# Minibinder replacements against molybdopterin synthase

The target was the molybdopterin synthase catalytic subunit from Sphingomonadales.

Target sequence: MAITVKLLDKPFNPGACVGPFTSAHPGLGAVCSFVGEVRGEDGVEALELLHYDRMTVRGMERLARNAAGRFALMGLIIVHRTGIMLPGESIVLVSACASHRRAAIDAVDYCMDHLKADSWFWKREKREGNWHWVEPRTADHADLARWSE

Starting binder sequence: NEEDRKYYLEMGEDLIEAFKQLLKTEPESKKQLGKIARHSFEVYKKQLERAGLADIKELQEILEEYKREVLEQV

A model of the two together, with the target as the first chain:
């Protein structure tokens, strides 16, 4: 089973990541992918995600191993951006492949719930030339409850 | 397990250092950074609980240091 985890400080193309991944596993039953993008509404000029050192990658690697232990996967990709991003740029890709759709879908959902709830990133937005810190949302923790066990 | 214990010790130390630097370099954002730091503290604490490490003395000391060096400064 193949696991890929990357933290990038420059733009990436999710499609370019998924194509080789699915081609490497002939005979797949299912591939599920989620892509998060920077929204360009309400005057947002840029998004910045900050993190501290390589603990973020190690945390995402632990998450990927946990997902692989929980679901019957053939492969899992997590690619996440850090740094300054412009509207329309991809923030995160989670892609899972498996023999059966439920495992692939659930793994992506599981990974995204944990990525959103875990505070490996701190966020600020640029508006009218100025940066503003974004208050974290407590609702993200409720999403983790359904994976308790 | 010992690998998880080391991971969370390093993570806690890095969180403390990161917020101390942010508060030092961006004093005008103190109120906003305080809210972010309190949220990060609660997430870190929950991560320790999920990992079964909440009662480890070294990690409890990290939680107290975070309160003293970060949360009490905002």
């Amino acid at each position: 089973m193949a696991i890929t985890v990357k933290l990038l400080d420059k733009p990436f193309n999710p499609g370019a990541c998924v194509g080789p991944f699915t081609s490497a596993h002939p005979g797949l039953g299912a591939v599920c992918s989620f892509v998060g993008e920077v929204r360009g509404e309400d005057g947002v000029e840029a998004l910045e995600l900050l993190h501290y050192d390589r603990m973020t990658v190690r945390g995402m690697e632990r998450l990927a191993r946990n997902a692989a232990g929980r679901f019957a996967l053939m492969g899992l990709i997590i690619v996440h951006r850090t740094g300054i991003m412009l509207p329309g740029e991809s923030i995160v890709l989670v892609s899972a492949c498996a023999s059966h759709r439920r495992a692939a879908i659930d793994a992506v959902d599981y990974c995204m719930d944990h990525l959103k709830a875990d505070s490996w990133f701190w966020k600020r937005e640029k508006r009218e030339g100025n940066w503003h810190w974004v208050e974290p949302r407590t609702a993200d923790h409720a999403d983790l409850a359904r994976w308790s066990e | 397990n010992e690998e998880d214990r080391k991971y969370y010790l390093e993570m806690g130390e890095d969180l403390i250092e990161a917020f101390k630097q942010l508060l030092k370099t961006e004093p005008e954002s103190k109120k906003q950074l305080g809210k972010i730091a309190r949220h990060s503290f609660e997430v870190y604490k929950k991560q320790l609980e999920r990992a079964g490490l909440a009662d480890i003395k070294e990690l409890q000391e990290i939680l107290e240091e975070y309160k003293r060096e970060v949360l009490e400064q905002v």

All structures and effects were computed, and none was measured experimentally.

## 1. V43I/Q47R

This variant was predicted to improve binding greatly and became the template, the design on which further replacements were made. In binder helix 2, Gln47 had hydrogen-bonded to target Asp118, whereas Arg47 formed a salt bridge with it. Ile43 only grazed the target where Val43 had packed. The charge pair seemed the likelier cause, although neither replacement was tested alone.

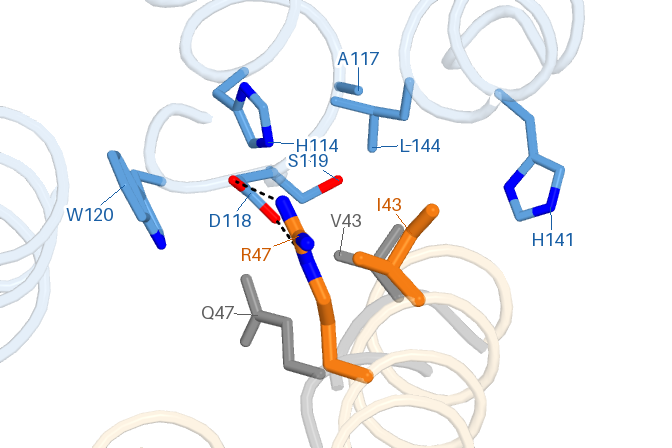
V43I/Q47R near target Asp118, Ser119 and His141, with old side chains gray, new ones orange and target residues blue. The close-ups each come from a single predicted structure, whose polar contacts are dashed; the text goes by what most predictions agree on, which may be fewer bonds.

## 2. Y8D/K35V

The pair was far inferior to the template by the score. Binder Val35 still touched target Glu135 but could not keep the lysine's salt bridge, while position 8 remained marginal to target Arg62. Losing the charge pair may have contributed.

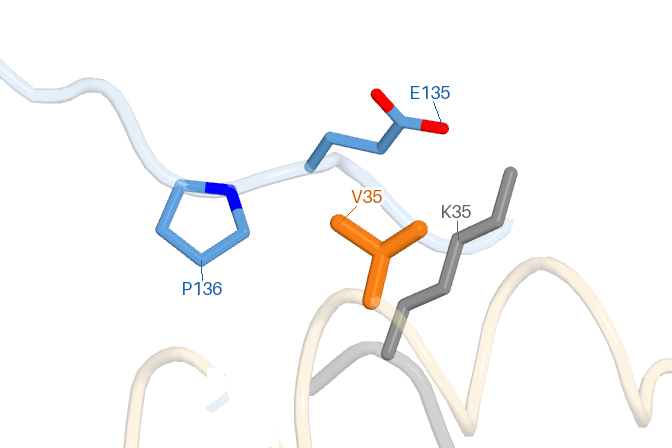
K35V beside target Glu135 and Pro136.

## 3. I36W/R50H

The predicted effect was neutral, and the template was kept. Binder Trp36 retained the isoleucine's packing against target Trp122 and Pro136, lost Trp133, and reached Lys123 and the Val134 backbone. Binder position 50 stayed peripheral, so the interface appeared to accommodate the larger ring without profiting from it.

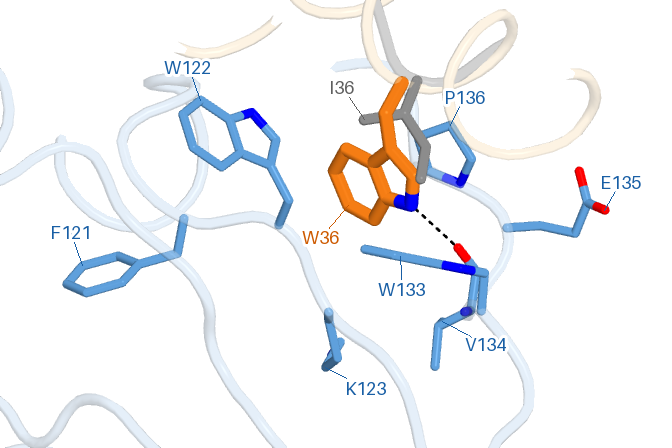
I36W among target Trp122, Trp133, Val134 and Pro136.

## 4. Y7F/Y8H

These helix 1 replacements were computed to be strongly unfavorable. Binder Phe7 lay against target Arg58, Gly59 and Arg62, as the tyrosine had, and added Met55 and Trp120. Position 8 hardly engaged the target before or after. The contacts did not explain the decline.

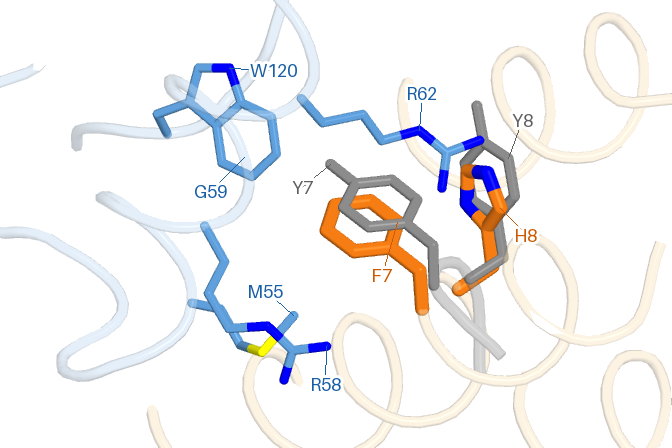
Y7F/Y8H near target Met55, Arg58, Gly59 and Arg62.

## 5. Y7T/Y8D/E13S/L15H

The variant was predicted to impair binding severely. The small Thr7 gave up the tyrosine's packing on the target helix, and Ser13 lost the salt bridge to target Arg54. These losses may have outweighed a new bridge from Asp8 to target Arg62 and a hydrogen bond from His15 to the target's Ser119 backbone.

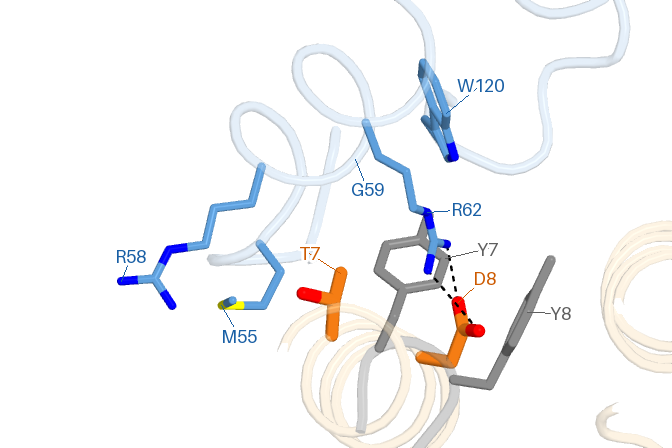
Y7T/Y8D facing target Arg58, Gly59 and Arg62.

## 6. D14E/K35V/I43Q/R47F

The predicted effect was strongly negative. Binder positions 14, 35 and 47 lost their salt bridges to target Arg54, Glu135 and Asp118, respectively, even though the longer Glu14 kept its charge. Gln43 gained hydrogen bonds to target Ala117 and Ser119, apparently too little compensation.

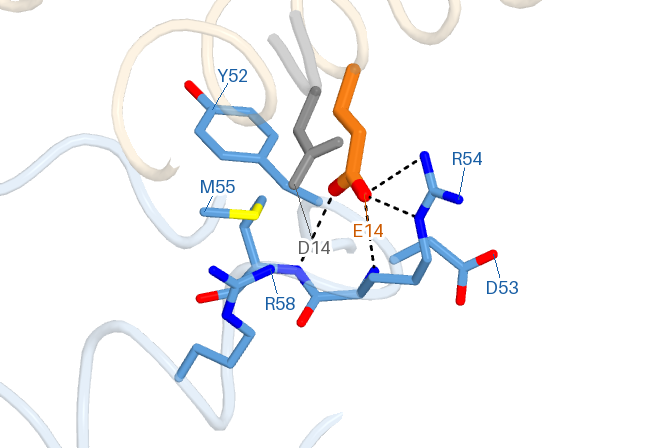
D14E beside target Tyr52, Arg54 and Met55.

## 7. Y7F/R47G

By the score, this pair was far inferior. Phe7 preserved the tyrosine's packing, but Gly47 had no side chain to pair with target Asp118. Binder Glu13 also lost its bridge to target Arg54. Weaker charge pairing was a plausible cause, though a cost from Phe7 could not be excluded.

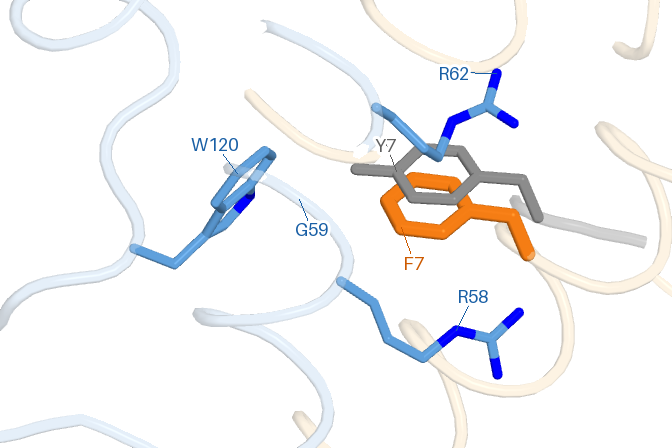
Y7F against target Arg58, Gly59 and Arg62.

## 8. Y7F/Y8H/K46R/R47A

This combination was computed to be highly unfavorable. Contacts at binder positions 7 and 8 were unchanged, and Arg46 gained a hydrogen bond to target His141. The short, uncharged Ala47 left target Asp118 without its salt bridge, again suggesting that this pair mattered.

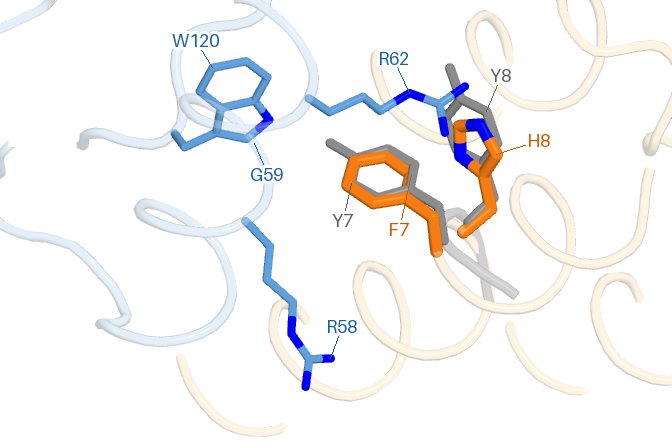
Y7F/Y8H alongside target Arg58, Gly59 and Arg62.

## 9. Y8H/M11Q/S40A/K46R

The variant was superior by the score, and all four replacements entered the template. Binder Met11 had simply packed against target Met55. Gln11 kept that contact, and its amide, which can both donate and accept hydrogen bonds, bonded to the Met55 backbone and to target Trp120.

Arg46 packed against and hydrogen-bonded to target His141, which the lysine had scarcely reached. Ala40 gave up the serine's hydrogen bond to target Trp122, and His8 stayed peripheral. The new polar contacts probably drove the gain, but their shares could not be separated.

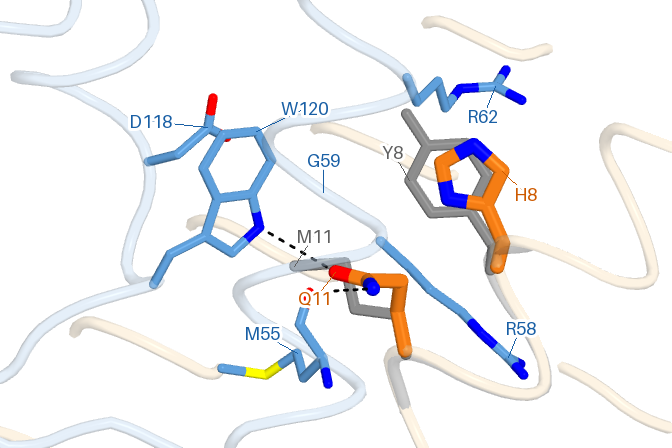
M11Q/Y8H near target Met55, Arg62 and Trp120.

## 10. Q32E/D55E

The predicted effect was negligible, and neither replacement was retained. Binder Glu32 rested on target Trp133 like the similarly shaped glutamine, while binder loop position 55 had no stable contact with either side chain.

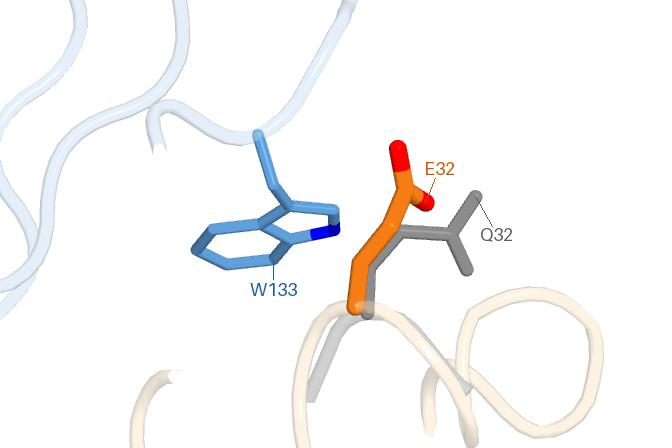
Q32E next to target Trp133.

## 11. D14F/L22Y

These replacements were predicted to impair binding greatly. In the template, Asp14 had bonded to target Arg54 and the Met55 backbone, and Leu22 had packed against target Trp122. Phenylalanine cannot make those polar bonds, but the variant could not be placed reliably on the target, so its contacts remained unknown.

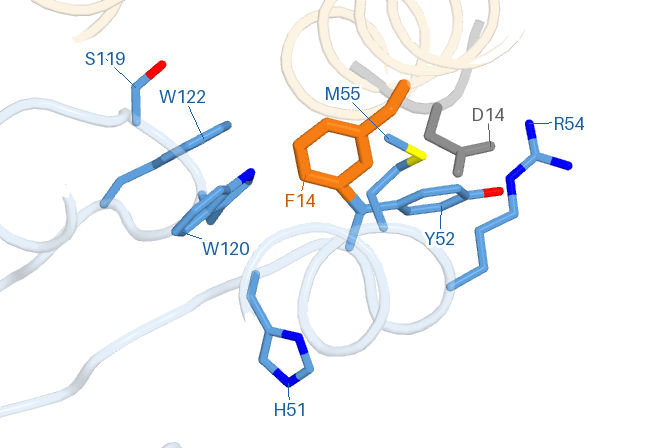
D14F with target Tyr52, Arg54 and Met55.

## 12. I43T/E65K

The variant was level with the template by the score and was not adopted. Binder Thr43 still packed against target Asp118 and exchanged nonpolar contacts with Ser119 and His141 for hydrogen bonds, apparently an even trade. Position 65, in binder helix 3, stayed out of the interface.

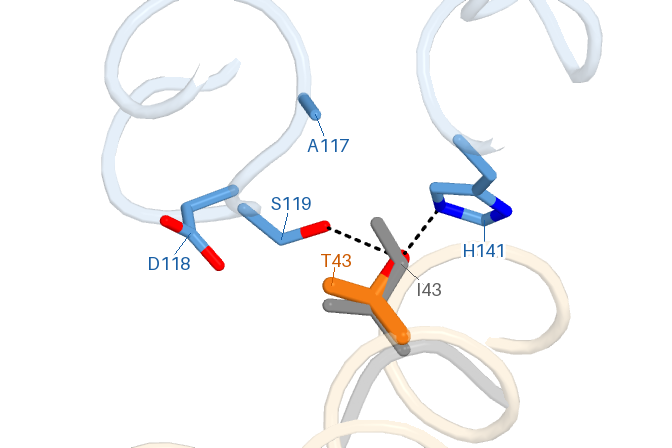
I43T among target Asp118, Ser119 and His141.

## 13. Q11M/E17S/E26N/R46K

This set was computed to be unfavorable. Restoring binder Met11 and Lys46 removed the hydrogen bonds to target Met55, Trp120 and His141. The neutral Asn26 lost the salt bridge to target Arg124, while Ser17 maintained contact with target Tyr52. Any of the lost polar interactions could have contributed.

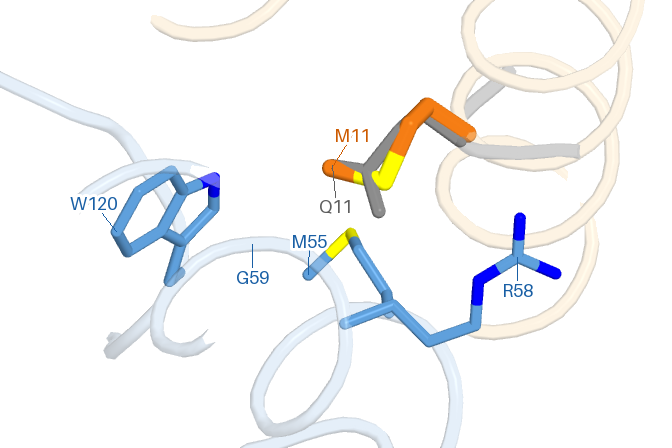
Q11M near target Met55 and Trp120.

## 14. Y7F/Q11I/I43V/R46K

A large negative effect was predicted. Binder Ile11 packed against target Tyr52 and Met55 but could not reproduce the glutamine's hydrogen bonds, and Lys46 touched target His141 without bonding to it. Phe7 and Val43 kept the existing packing. Nonpolar contact thus seemed a poor substitute, although no replacement was isolated.

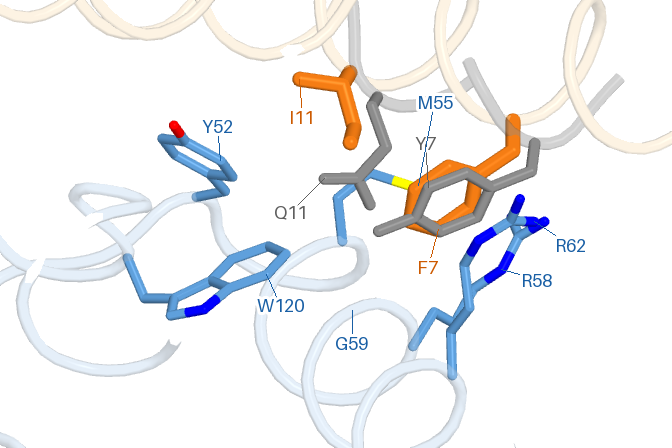
Y7F/Q11I facing target Tyr52, Met55, Arg62 and Trp120.

## 15. E10N/R50F

Predicted binding was essentially unchanged, so the template stood. Binder Asn10 lost the salt bridge to target Arg58, while Phe50 packed against target Ser148 and Glu149, where the arginine had made little contact. Either the changes offset each other or both mattered little.

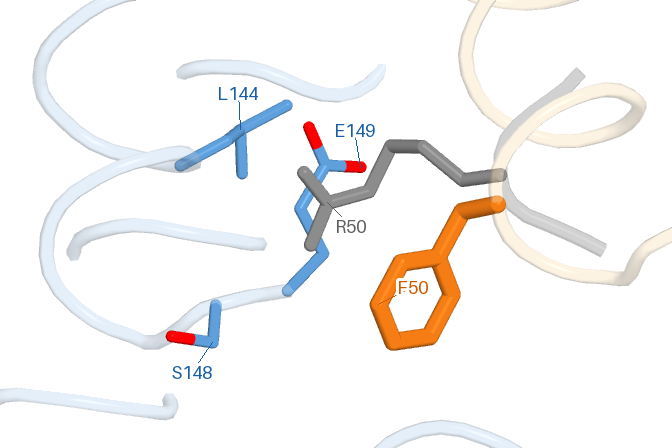
R50F beside target Leu144, Ser148 and Glu149.

## 16. D14Y/I36L

The pair was computed to be very unfavorable. Binder Tyr14 still lay against target Tyr52 and Met55 but lost the aspartate's salt bridge and backbone hydrogen bond. Leu36 no longer reached target Trp122, and Gln11 lost its bond to target Trp120. Like the other position 14 variants, this suggested a preference for a short acidic side chain.

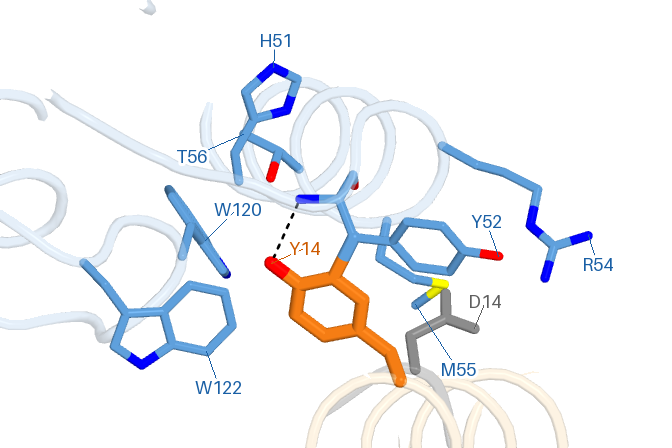
D14Y near target Tyr52, Arg54 and Met55.

## 17. A18F/S29V

The variant was inferior by the score. Binder Phe18 extended the alanine's contacts with target Tyr52 and Trp122 to Leu50 and His51. In the binder loop, Val29 lacked the serine's hydrogen bond to target Trp133. That loss, or crowding by the new ring, may have outweighed the added packing.

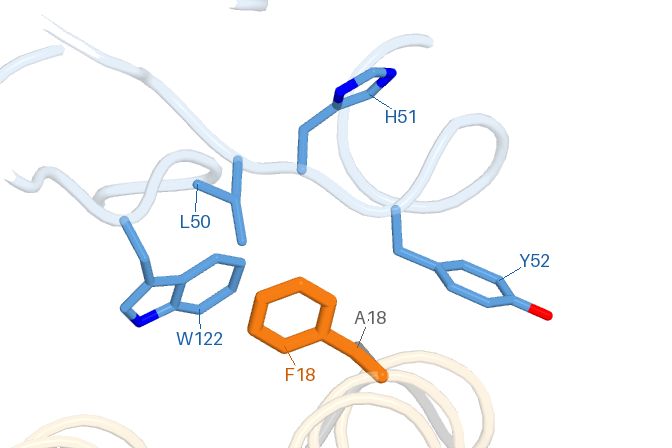
A18F among target Leu50, His51, Tyr52 and Trp122.

## 18. Y7F/L15R/Q21T/L33I

The computed effect was neutral, leaving the template in place. Binder Arg15 kept the leucine's contact with target Met55 and added hydrogen bonds to the target backbone at Asp118 and Ser119. Phe7 and Ile33 preserved their predecessors' packing, and Thr21 lost only a marginal contact. Phe7 was therefore tolerated here, possibly because Arg15 compensated for it.

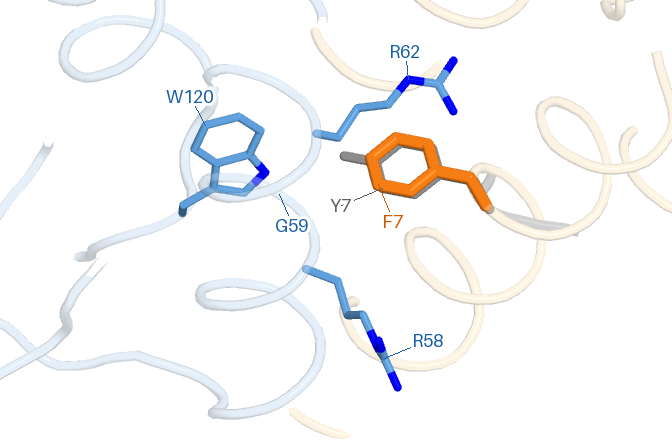
Y7F next to target Arg58, Gly59 and Arg62.

## Final design and target preferences

The best design was variant 9, carrying Y8H/M11Q/S40A/V43I/K46R/Q47R. It was far superior to the starting binder by the score, and its interface was predicted with confidence.

Final sequence: NEEDRKYHLEQGEDLIEAFKQLLKTEPESKKQLGKIARHAFEIYKRRLERAGLADIKELQEILEEYKREVLEQV

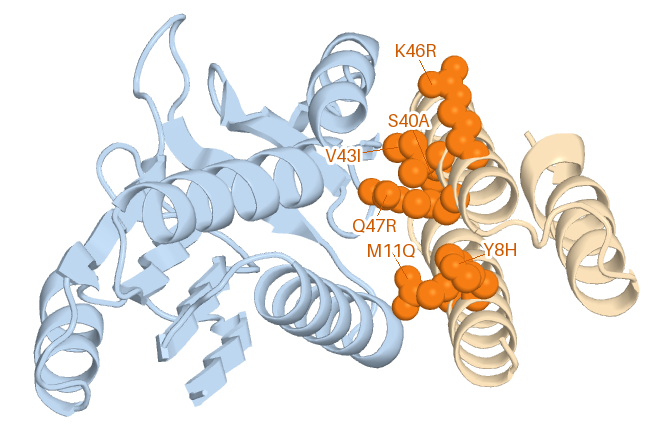
The final complex, with the target pale blue, the binder pale orange and side chains differing from the start as orange spheres.

The predictions favored polar side chains matched to the target in charge and reach. In binder helix 1, these were a short acid at position 14 for target Arg54 and the Met55 backbone, and an amide at 11 for target Met55 and Trp120. In helix 2, they were arginines at 47 and 46, facing target Asp118 and His141. Between these sites, binder Ala18, Phe19, Leu22, Leu33 and Ile36 gave target Trp122 and Trp133 a hydrophobic cover. Tyrosine was the safest choice at binder position 7, while positions 10, 32, 43 and 50 tolerated some change.

The predictions disfavored variants that put an aromatic ring at binder position 14 or 18, removed Arg47 or Lys35, or gave up Gln11 and Arg46 together. Added packing generally did not rescue variants that lost these polar contacts. Because every variant combined replacements, each single-position preference remained an inference.